# Designing a nanobody against Campylobacter acyl carrier protein

The target was acyl carrier protein from Campylobacter, possibly a single domain of it.

Target sequence: MDNNEFEKLLAKANLGKKEFSQISNTPYQTIMNWKRIDSVPDWTKPFLENHLKVKSYEQIKEIVFKIEKP

Starting nanobody, numbered sequentially along the chain: QVQLQESGGGLVQAGGSLRLSCAASRSIPNVAMENWYRQPPGMQRELVATIYKSGKLTYADSVKGRFTISRDRARNTVYLQMNSLKPEDTGVYYCNAVTTRGPFGLLEEYWGQGTQVTVSS

This is the structural model for those sequences.
Amino acid sequence: MDNNEFEKLLAKANLGKKEFSQISNTPYQTIMNWKRIDSVPDWTKPFLENHLKVKSYEQIKEIVFKIEKP
Amino acid sequence: QVQLQESGGGLVQAGGSLRLSCAASRSIPNVAMENWYRQPPGMQRELVATIYKSGKLTYADSVKGRFTISRDRARNTVYLQMNSLKPEDTGVYYCNAVTTRGPFGLLEEYWGQGTQVTVSS
Repeated sequence: MDNNEFEKLLAKANLGKKEFSQISNTPYQTIMNWKRIDSVPDWTKPFLENHLKVKSYEQIKEIVFKIEKP
Repeated sequence: QVQLQESGGGLVQAGGSLRLSCAASRSIPNVAMENWYRQPPGMQRELVATIYKSGKLTYADSVKGRFTISRDRARNTVYLQMNSLKPEDTGVYYCNAVTTRGPFGLLEEYWGQGTQVTVSS
């Protein structure tokens, strides 16, 4: 995956590279190197897609709790 | 130990062409990108062209449409075709290879010694 696709996924997930470093346990300098070489490990895509699914689930769950708990 | 050696530099009239070669002494494992830099007289070294592992090419704005980077993996060689040369293209041209090492993608760099390009008006 190239760096442009990675940055688009980060933006979609509302994450900065510092935050991604923390949640993925990846050194920040390693993430910066991905930009330099325009190559991002393939595991990052499903990682971010699953992060988005969890966020969406928590939003739906919050809406359901409001409706079912007056 | 991998060594990079540039060749093909020289004196050329404005509007002319040169082809630079950067030969590696052996195949370089895990190459992430290969670059050409140049250092104009009295100035800092500047990036000219990049070829990535993916085959993606990028160029400095000052050379777009005039220069072409390419590689021949069988010969362990990277080329820079320079057309429509201008006096401002004068400088020492360096090749550079960037490799990754280890599970966290540490970067290592290899540099050539440089080849002089002089473009007369």

All structures and binding outcomes here were predicted by computation, and none came from an assay.

## 1. Arginine in place of Glu109

Glu109, in the binder's CDR3, formed a salt bridge with Arg36 on a target helix. Following the change to arginine, the binder was predicted to bind far more weakly. The variant could not be placed reliably on the target, probably because an attractive pair of charges had become a repulsive one.

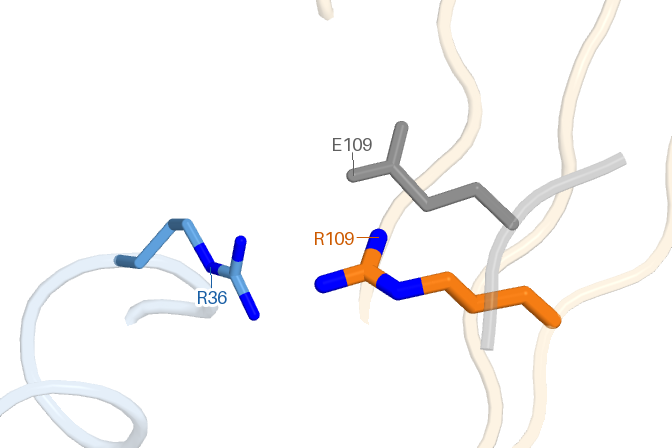
Arginine in place of Glu109 near target Arg36, with the old side chain gray, the new one orange and target residues blue. Dashes in these pictures mark polar contacts in a single prediction; the text counts only contacts that most of the models share.

## 2. Isoleucine in place of Glu109

This variant gave the same salt-bridging position an uncharged, branched side chain. Binding was expected to fall far below that of the parent sequence, and no dependable pose emerged. Isoleucine would not repel target Arg36, so simply losing the acidic partner seemed enough to do the damage.

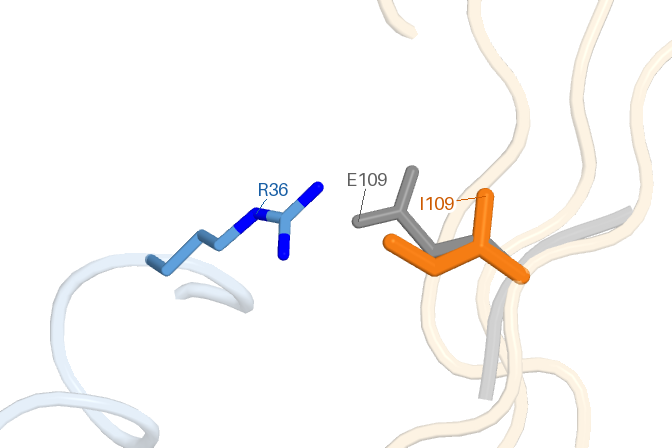
Isoleucine in place of Glu109 near target Arg36, with the variant laid onto the parent's pose.

## 3. Alanine in place of Val98, phenylalanine in place of Leu107

Both positions lay in CDR3, where Val98 grazed target Arg36 and Ile37, and Leu107 rested against target Asn33 and Ile37. The predicted direction for binding was steeply downward, with the pose left uncertain. The ring may have crowded the helix, or alanine may have left a gap; the paired changes could not be separated.

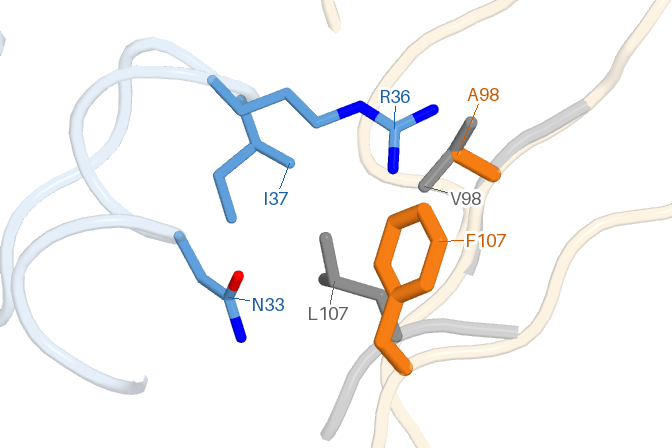
Alanine at 98 and phenylalanine at 107 near target Asn33, Arg36 and Ile37, laid onto the parent's pose.

## 4. Threonine in place of Leu107

Here a smaller, partly polar residue replaced the leucine lying against target Asn33 and Ile37. With threonine, the binder was predicted to bind about as strongly as before, and the parent sequence was kept.

Thr107 still packed against Ile37, while other contacts shifted. Binder Phe104 left target Pro27 and Thr30 to lie against Thr26 and make a backbone hydrogen bond to Trp34. Binder Pro103 gained a backbone hydrogen bond to target Trp43, and binder Met33 lost its packing against target Arg36. These gains and losses apparently balanced.

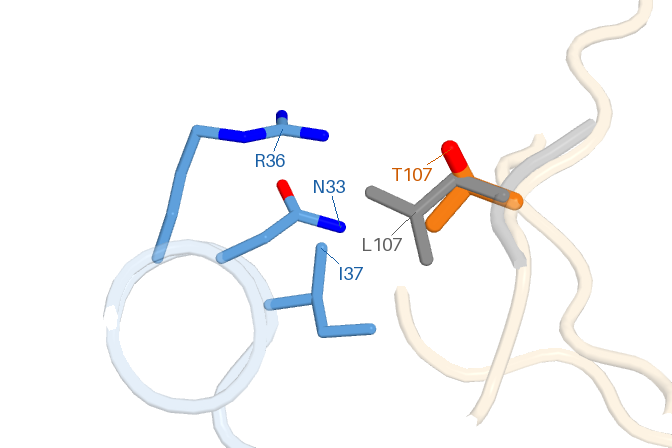
Threonine in place of Leu107 near target Asn33, Arg36 and Ile37, with the parent laid onto the variant's pose.

## 5. Tyrosine in place of Leu107

Tyrosine brought a hydroxyl-bearing ring to the same contact with target Asn33 and Ile37. Binding was expected to decrease sharply relative to the parent sequence, and the model found no convincing placement. Since threonine had been tolerated, bulk was a likelier cause than the hydroxyl.

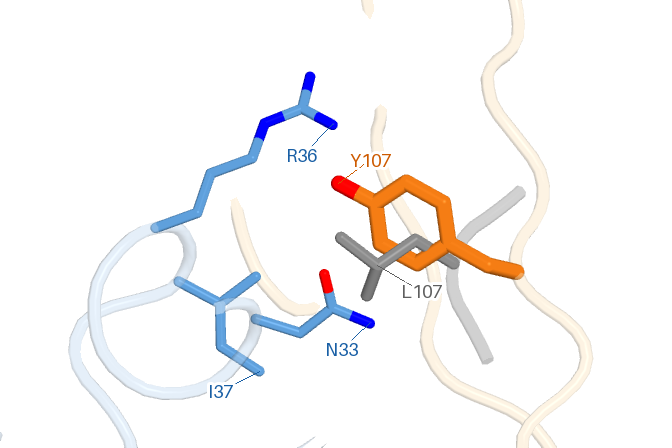
Tyrosine in place of Leu107 near target Asn33, Arg36 and Ile37, laid onto the parent's pose.

## 6. Leucine in place of Tyr52, serine in place of Glu109

Tyr52, in the binder's CDR2, lay against target Ile37 and Asp38, while Glu109 paired with target Arg36. Together, the changes sent predicted binding far downward and left no trustworthy pose. Loss of the acid could have accounted for this alone, so the variant said little about Leu52.

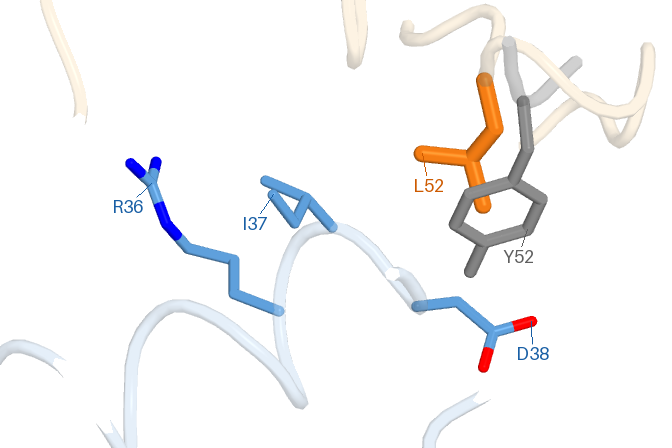
Leucine in place of Tyr52 near target Arg36, Ile37 and Asp38.

## 7. Alanine in place of Leu107

This change cut the side chain facing target Asn33 and Ile37 back to a methyl group. The binder was then predicted to bind more weakly, and its position became uncertain. Alanine was probably too short to cover Ile37, which suggested that position 107 needed an intermediate size.

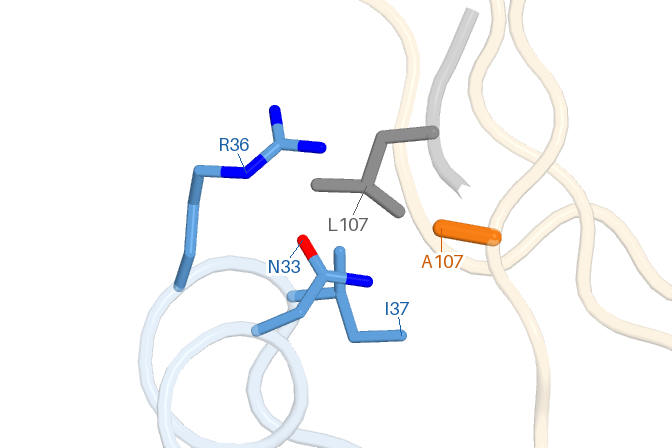
Alanine in place of Leu107 near target Asn33, Arg36 and Ile37.

## 8. Leucine in place of Phe104

Phe104, in CDR3, packed against target Pro27 and made a backbone hydrogen bond to target Thr30. With leucine there, binding was expected to stay roughly level, and the parent sequence remained. Leu104 only brushed Thr30, so the original contacts apparently contributed little in this pose.

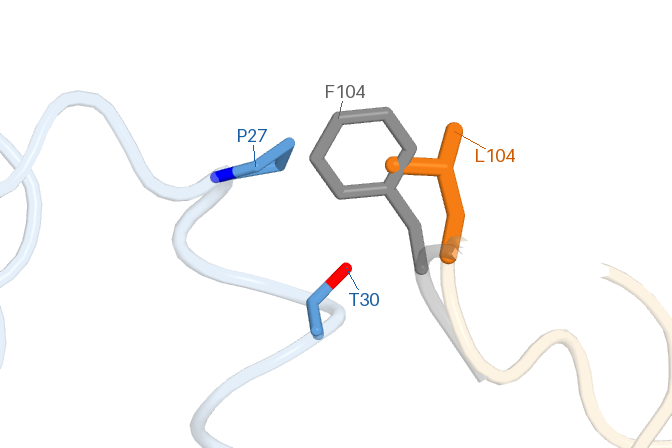
Leucine in place of Phe104 near target Pro27 and Thr30.

## 9. Methionine in place of Ala32, tyrosine in place of Leu107

Ala32, in the binder's CDR1, sat against target Ile37, which Leu107 also contacted along with target Asn33. The computed trend in binding was strongly downward, with no well-defined complex. Tyr107 had caused a similar fall alone, so methionine evidently did not rescue it, and its own effect remained unknown.

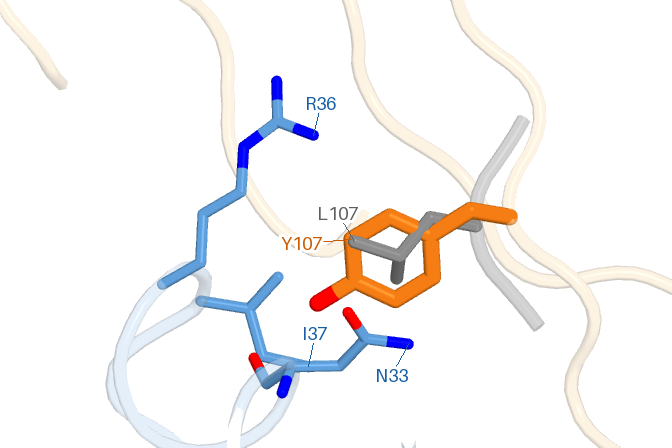
Tyrosine in place of Leu107 near target Asn33, Arg36 and Ile37, with the variant laid onto the parent's pose.

## 10. Tryptophan in place of Tyr52, isoleucine in place of Val98

Tyr52 packed against target Ile37 and Asp38, and Val98 lightly touched target Arg36 and Ile37. Following these enlargements, the binder was predicted to bind much more weakly and could not be positioned with confidence. Crowding around Ile37 was plausible, although neither change could be singled out.

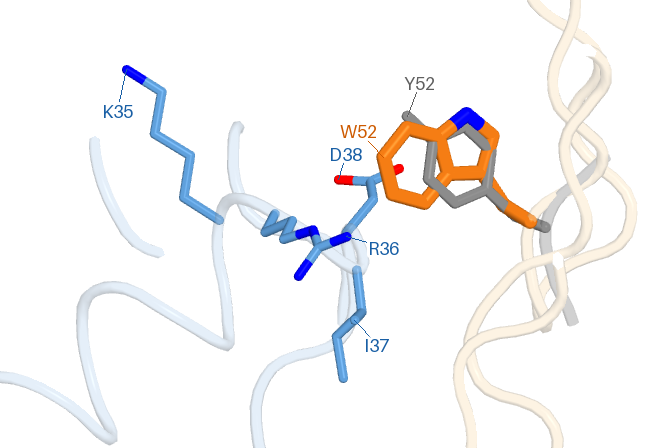
Tryptophan in place of Tyr52 near target Lys35, Arg36, Ile37 and Asp38, laid onto the parent's pose.

## 11. Tryptophan in place of Ala32, methionine in place of Leu107

Both original residues met target Ile37, and Leu107 also reached target Asn33. Binding of this variant was expected to drop far below that of the parent sequence, and its pose was unresolved. An indole where a methyl had fitted was the more obvious suspect, but methionine was not tested alone.

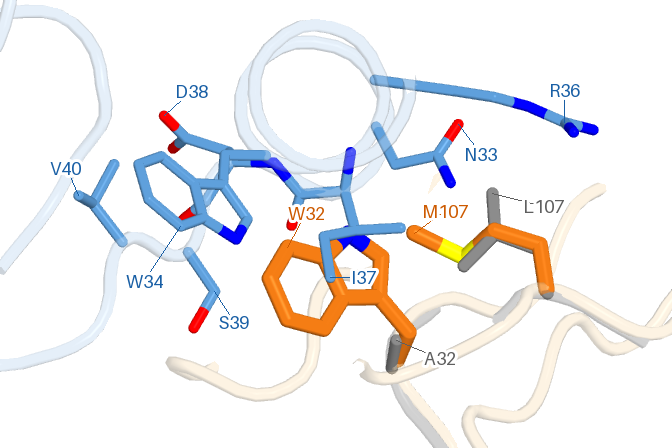
Tryptophan at 32 and methionine at 107 near target residues Asn33 through Val40, laid onto the parent's pose.

## 12. Leucine in place of Phe104, aspartate in place of Glu109

Phe104 contacted target Pro27 and Thr30, and Glu109 supplied the salt bridge to target Arg36. Predicted binding moved in neither direction to speak of, so the parent sequence stood.

Asp109 preserved the salt bridge, Leu104 kept the backbone hydrogen bond to Thr30, and binder Val98 now packed against Arg36. Set beside the arginine, isoleucine and serine variants, this suggested that negative charge mattered more than length at 109.

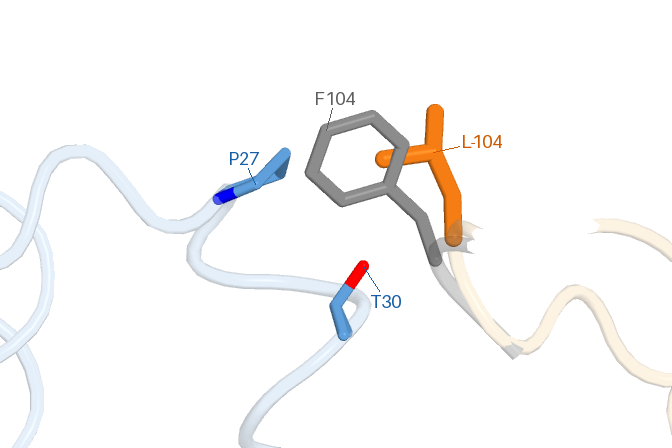
Leucine in place of Phe104 near target Pro27 and Thr30.

## 13. Tyrosine in place of Ala32

This time the binder's small contact with target Ile37 was changed alone. With tyrosine, the binder was predicted to bind more weakly, and no reliable pose was found. CDR1 probably approached the target too closely for a ring, a reading consistent with the methionine and tryptophan variants.

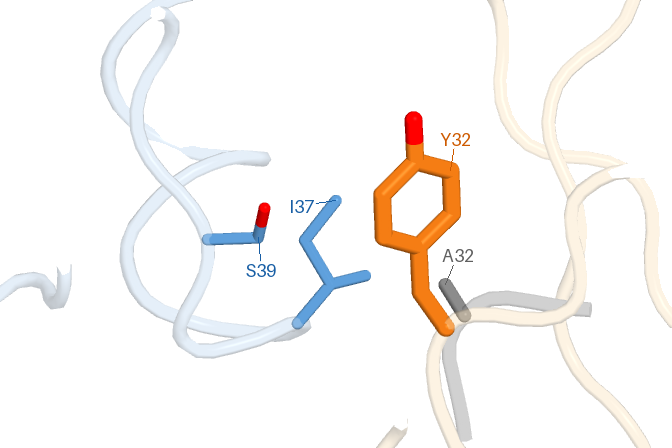
Tyrosine in place of Ala32 near target Ile37 and Ser39.

## 14. Serine in place of Gly105

Gly105, in CDR3, made only glancing contact with target Asn33. With serine there, binding was expected to increase, and this variant became the parent sequence.

Ser105 packed against Pro41 in a target loop. Binder Phe104 gave up target Pro27 and Thr30, instead packing against target Trp43 and making a backbone hydrogen bond to target Trp34. Binder Pro103 gained a backbone hydrogen bond to Trp43. A similar shift had brought no net benefit with Thr107, so the gain may have come from the added packing at Pro41 and Trp43, or from making the shift with Leu107 intact.

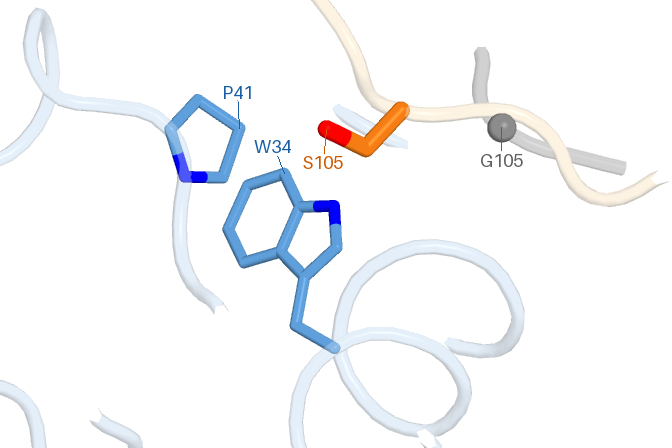
Serine in place of Gly105 near target Trp34 and Pro41.

## 15. Arginine in place of Lys56, leucine in place of Ser105

Lys56, in CDR2, formed a salt bridge with Asp38 in the target loop, and Ser105 rested on target Pro41. The predicted direction for binding was steeply upward, and both changes were carried into the new parent sequence.

Arg56 maintained the salt bridge, while Leu105 spread across target Ser39, Val40 and Pro41. Burying this largely nonpolar stretch under a longer hydrophobic side chain was an attractive explanation. However, arginine can also engage a carboxylate with a different geometry from lysine, and neither change was isolated.

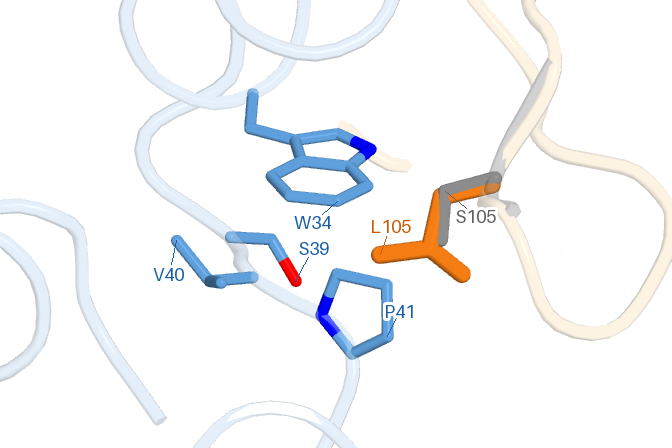
Leucine in place of Ser105 near target Trp34, Ser39, Val40 and Pro41.

## 16. Arginine in place of Thr100, alanine in place of Leu107

Thr100, in CDR3, just reached target Ile37, while Leu107 lay against target Asn33 and Ile37. Following these changes, the binder was predicted to bind far more weakly than the parent sequence.

Arg100 packed against Ile37 and hydrogen-bonded to target Ser39, but Ala107 only skimmed target Arg36 and Ile37. The new contacts apparently could not offset the lost leucine packing, though arginine may have carried a cost of its own.

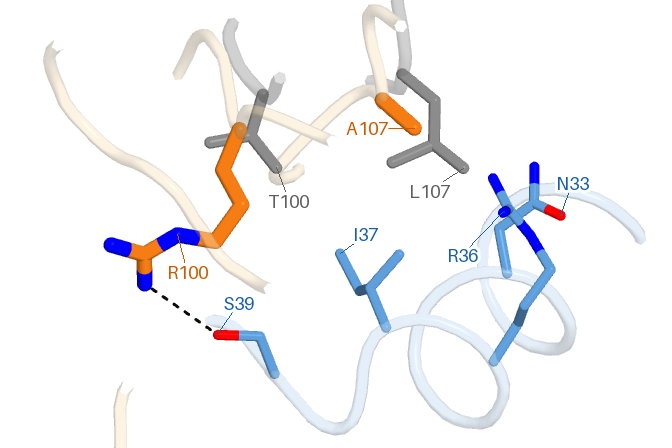
Arginine at 100 and alanine at 107 near target Asn33, Arg36, Ile37 and Ser39.

## 17. Leucine in place of Tyr52

The tyrosine against target Ile37 and Asp38 was now replaced alone. Binding was expected to remain about level, and the parent sequence was retained. Leu52 made only faint contact with those residues, so the ring seemed dispensable in this background. That also pointed toward Ser109 as the main problem in variant 6, although the parent sequence had since changed.

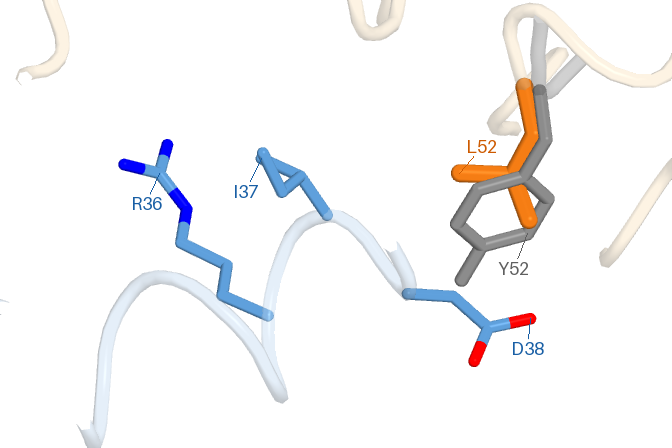
Leucine in place of Tyr52 near target Arg36, Ile37 and Asp38.

## 18. Glutamine in place of Met33, methionine in place of Pro103

Binder Met33, in CDR1, packed against target Arg36 and Ile37, and Pro103, in CDR3, made a backbone hydrogen bond to target Trp43. Predicted binding went down relative to the parent sequence.

Met103 kept the hydrogen bond, whereas Gln33 made only marginal contact with Arg36 and Ile37. A polar amide probably suited that surface less well than methionine, although removing proline could also have loosened CDR3.

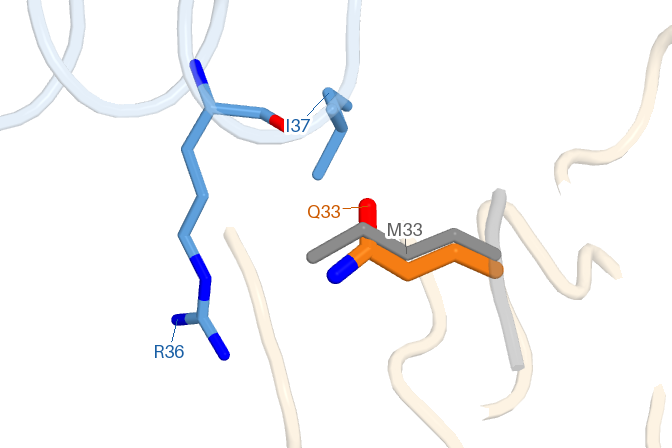
Glutamine in place of Met33 near target Arg36 and Ile37.

## What this target wants from a binder

The best design was variant 15, with arginine in place of the starting Lys56 and leucine in place of Gly105. It was predicted to bind far more strongly than the starting nanobody, and its modelled interface was moderately confident.

Final sequence: QVQLQESGGGLVQAGGSLRLSCAASRSIPNVAMENWYRQPPGMQRELVATIYKSGRLTYADSVKGRFTISRDRARNTVYLQMNSLKPEDTGVYYCNAVTTRGPFLLLEEYWGQGTQVTVSS

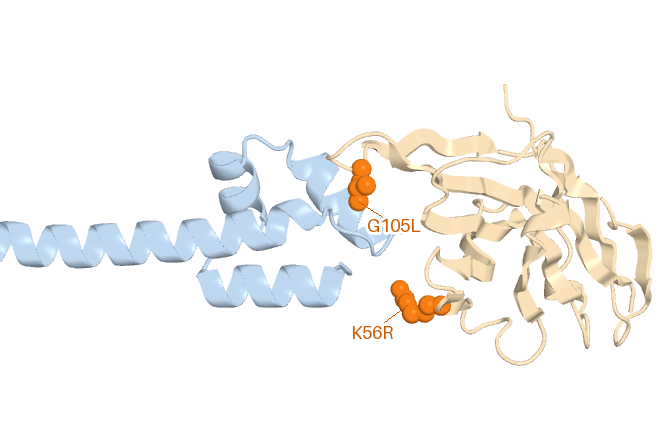
The final complex, with the target pale blue, the binder pale orange and side chains that differ from the start shown as orange spheres.

The predictions favored close nonpolar packing around target Ile37, flanked by salt bridges. Binder position 109 needed an acid for target Arg36, with glutamate or aspartate serving. A basic residue at 56 paired with target Asp38 in both forms tried, lysine and arginine.

Around Ile37, the favored binder residues were a small alanine at 32, probably a nonpolar methionine at 33, and a medium-sized leucine or threonine at 107. Position 52 accepted tyrosine or leucine. The predicted gains both involved position 105, where leucine finally covered target Ser39, Val40 and Pro41. Beside it, the backbones of binder residues 103 and 104 hydrogen-bonded to target Trp43 and Trp34, and Phe104 packed against target Thr26 and Trp43, although its ring had been replaceable in the earlier pose.

The predictions argued against removing or reversing the charge at 109, putting aromatic rings at 32 or 107, and trimming 107 to alanine. Extra bulk appeared better placed against the target's Ser39 to Pro41 loop than in the tight space around Ile37.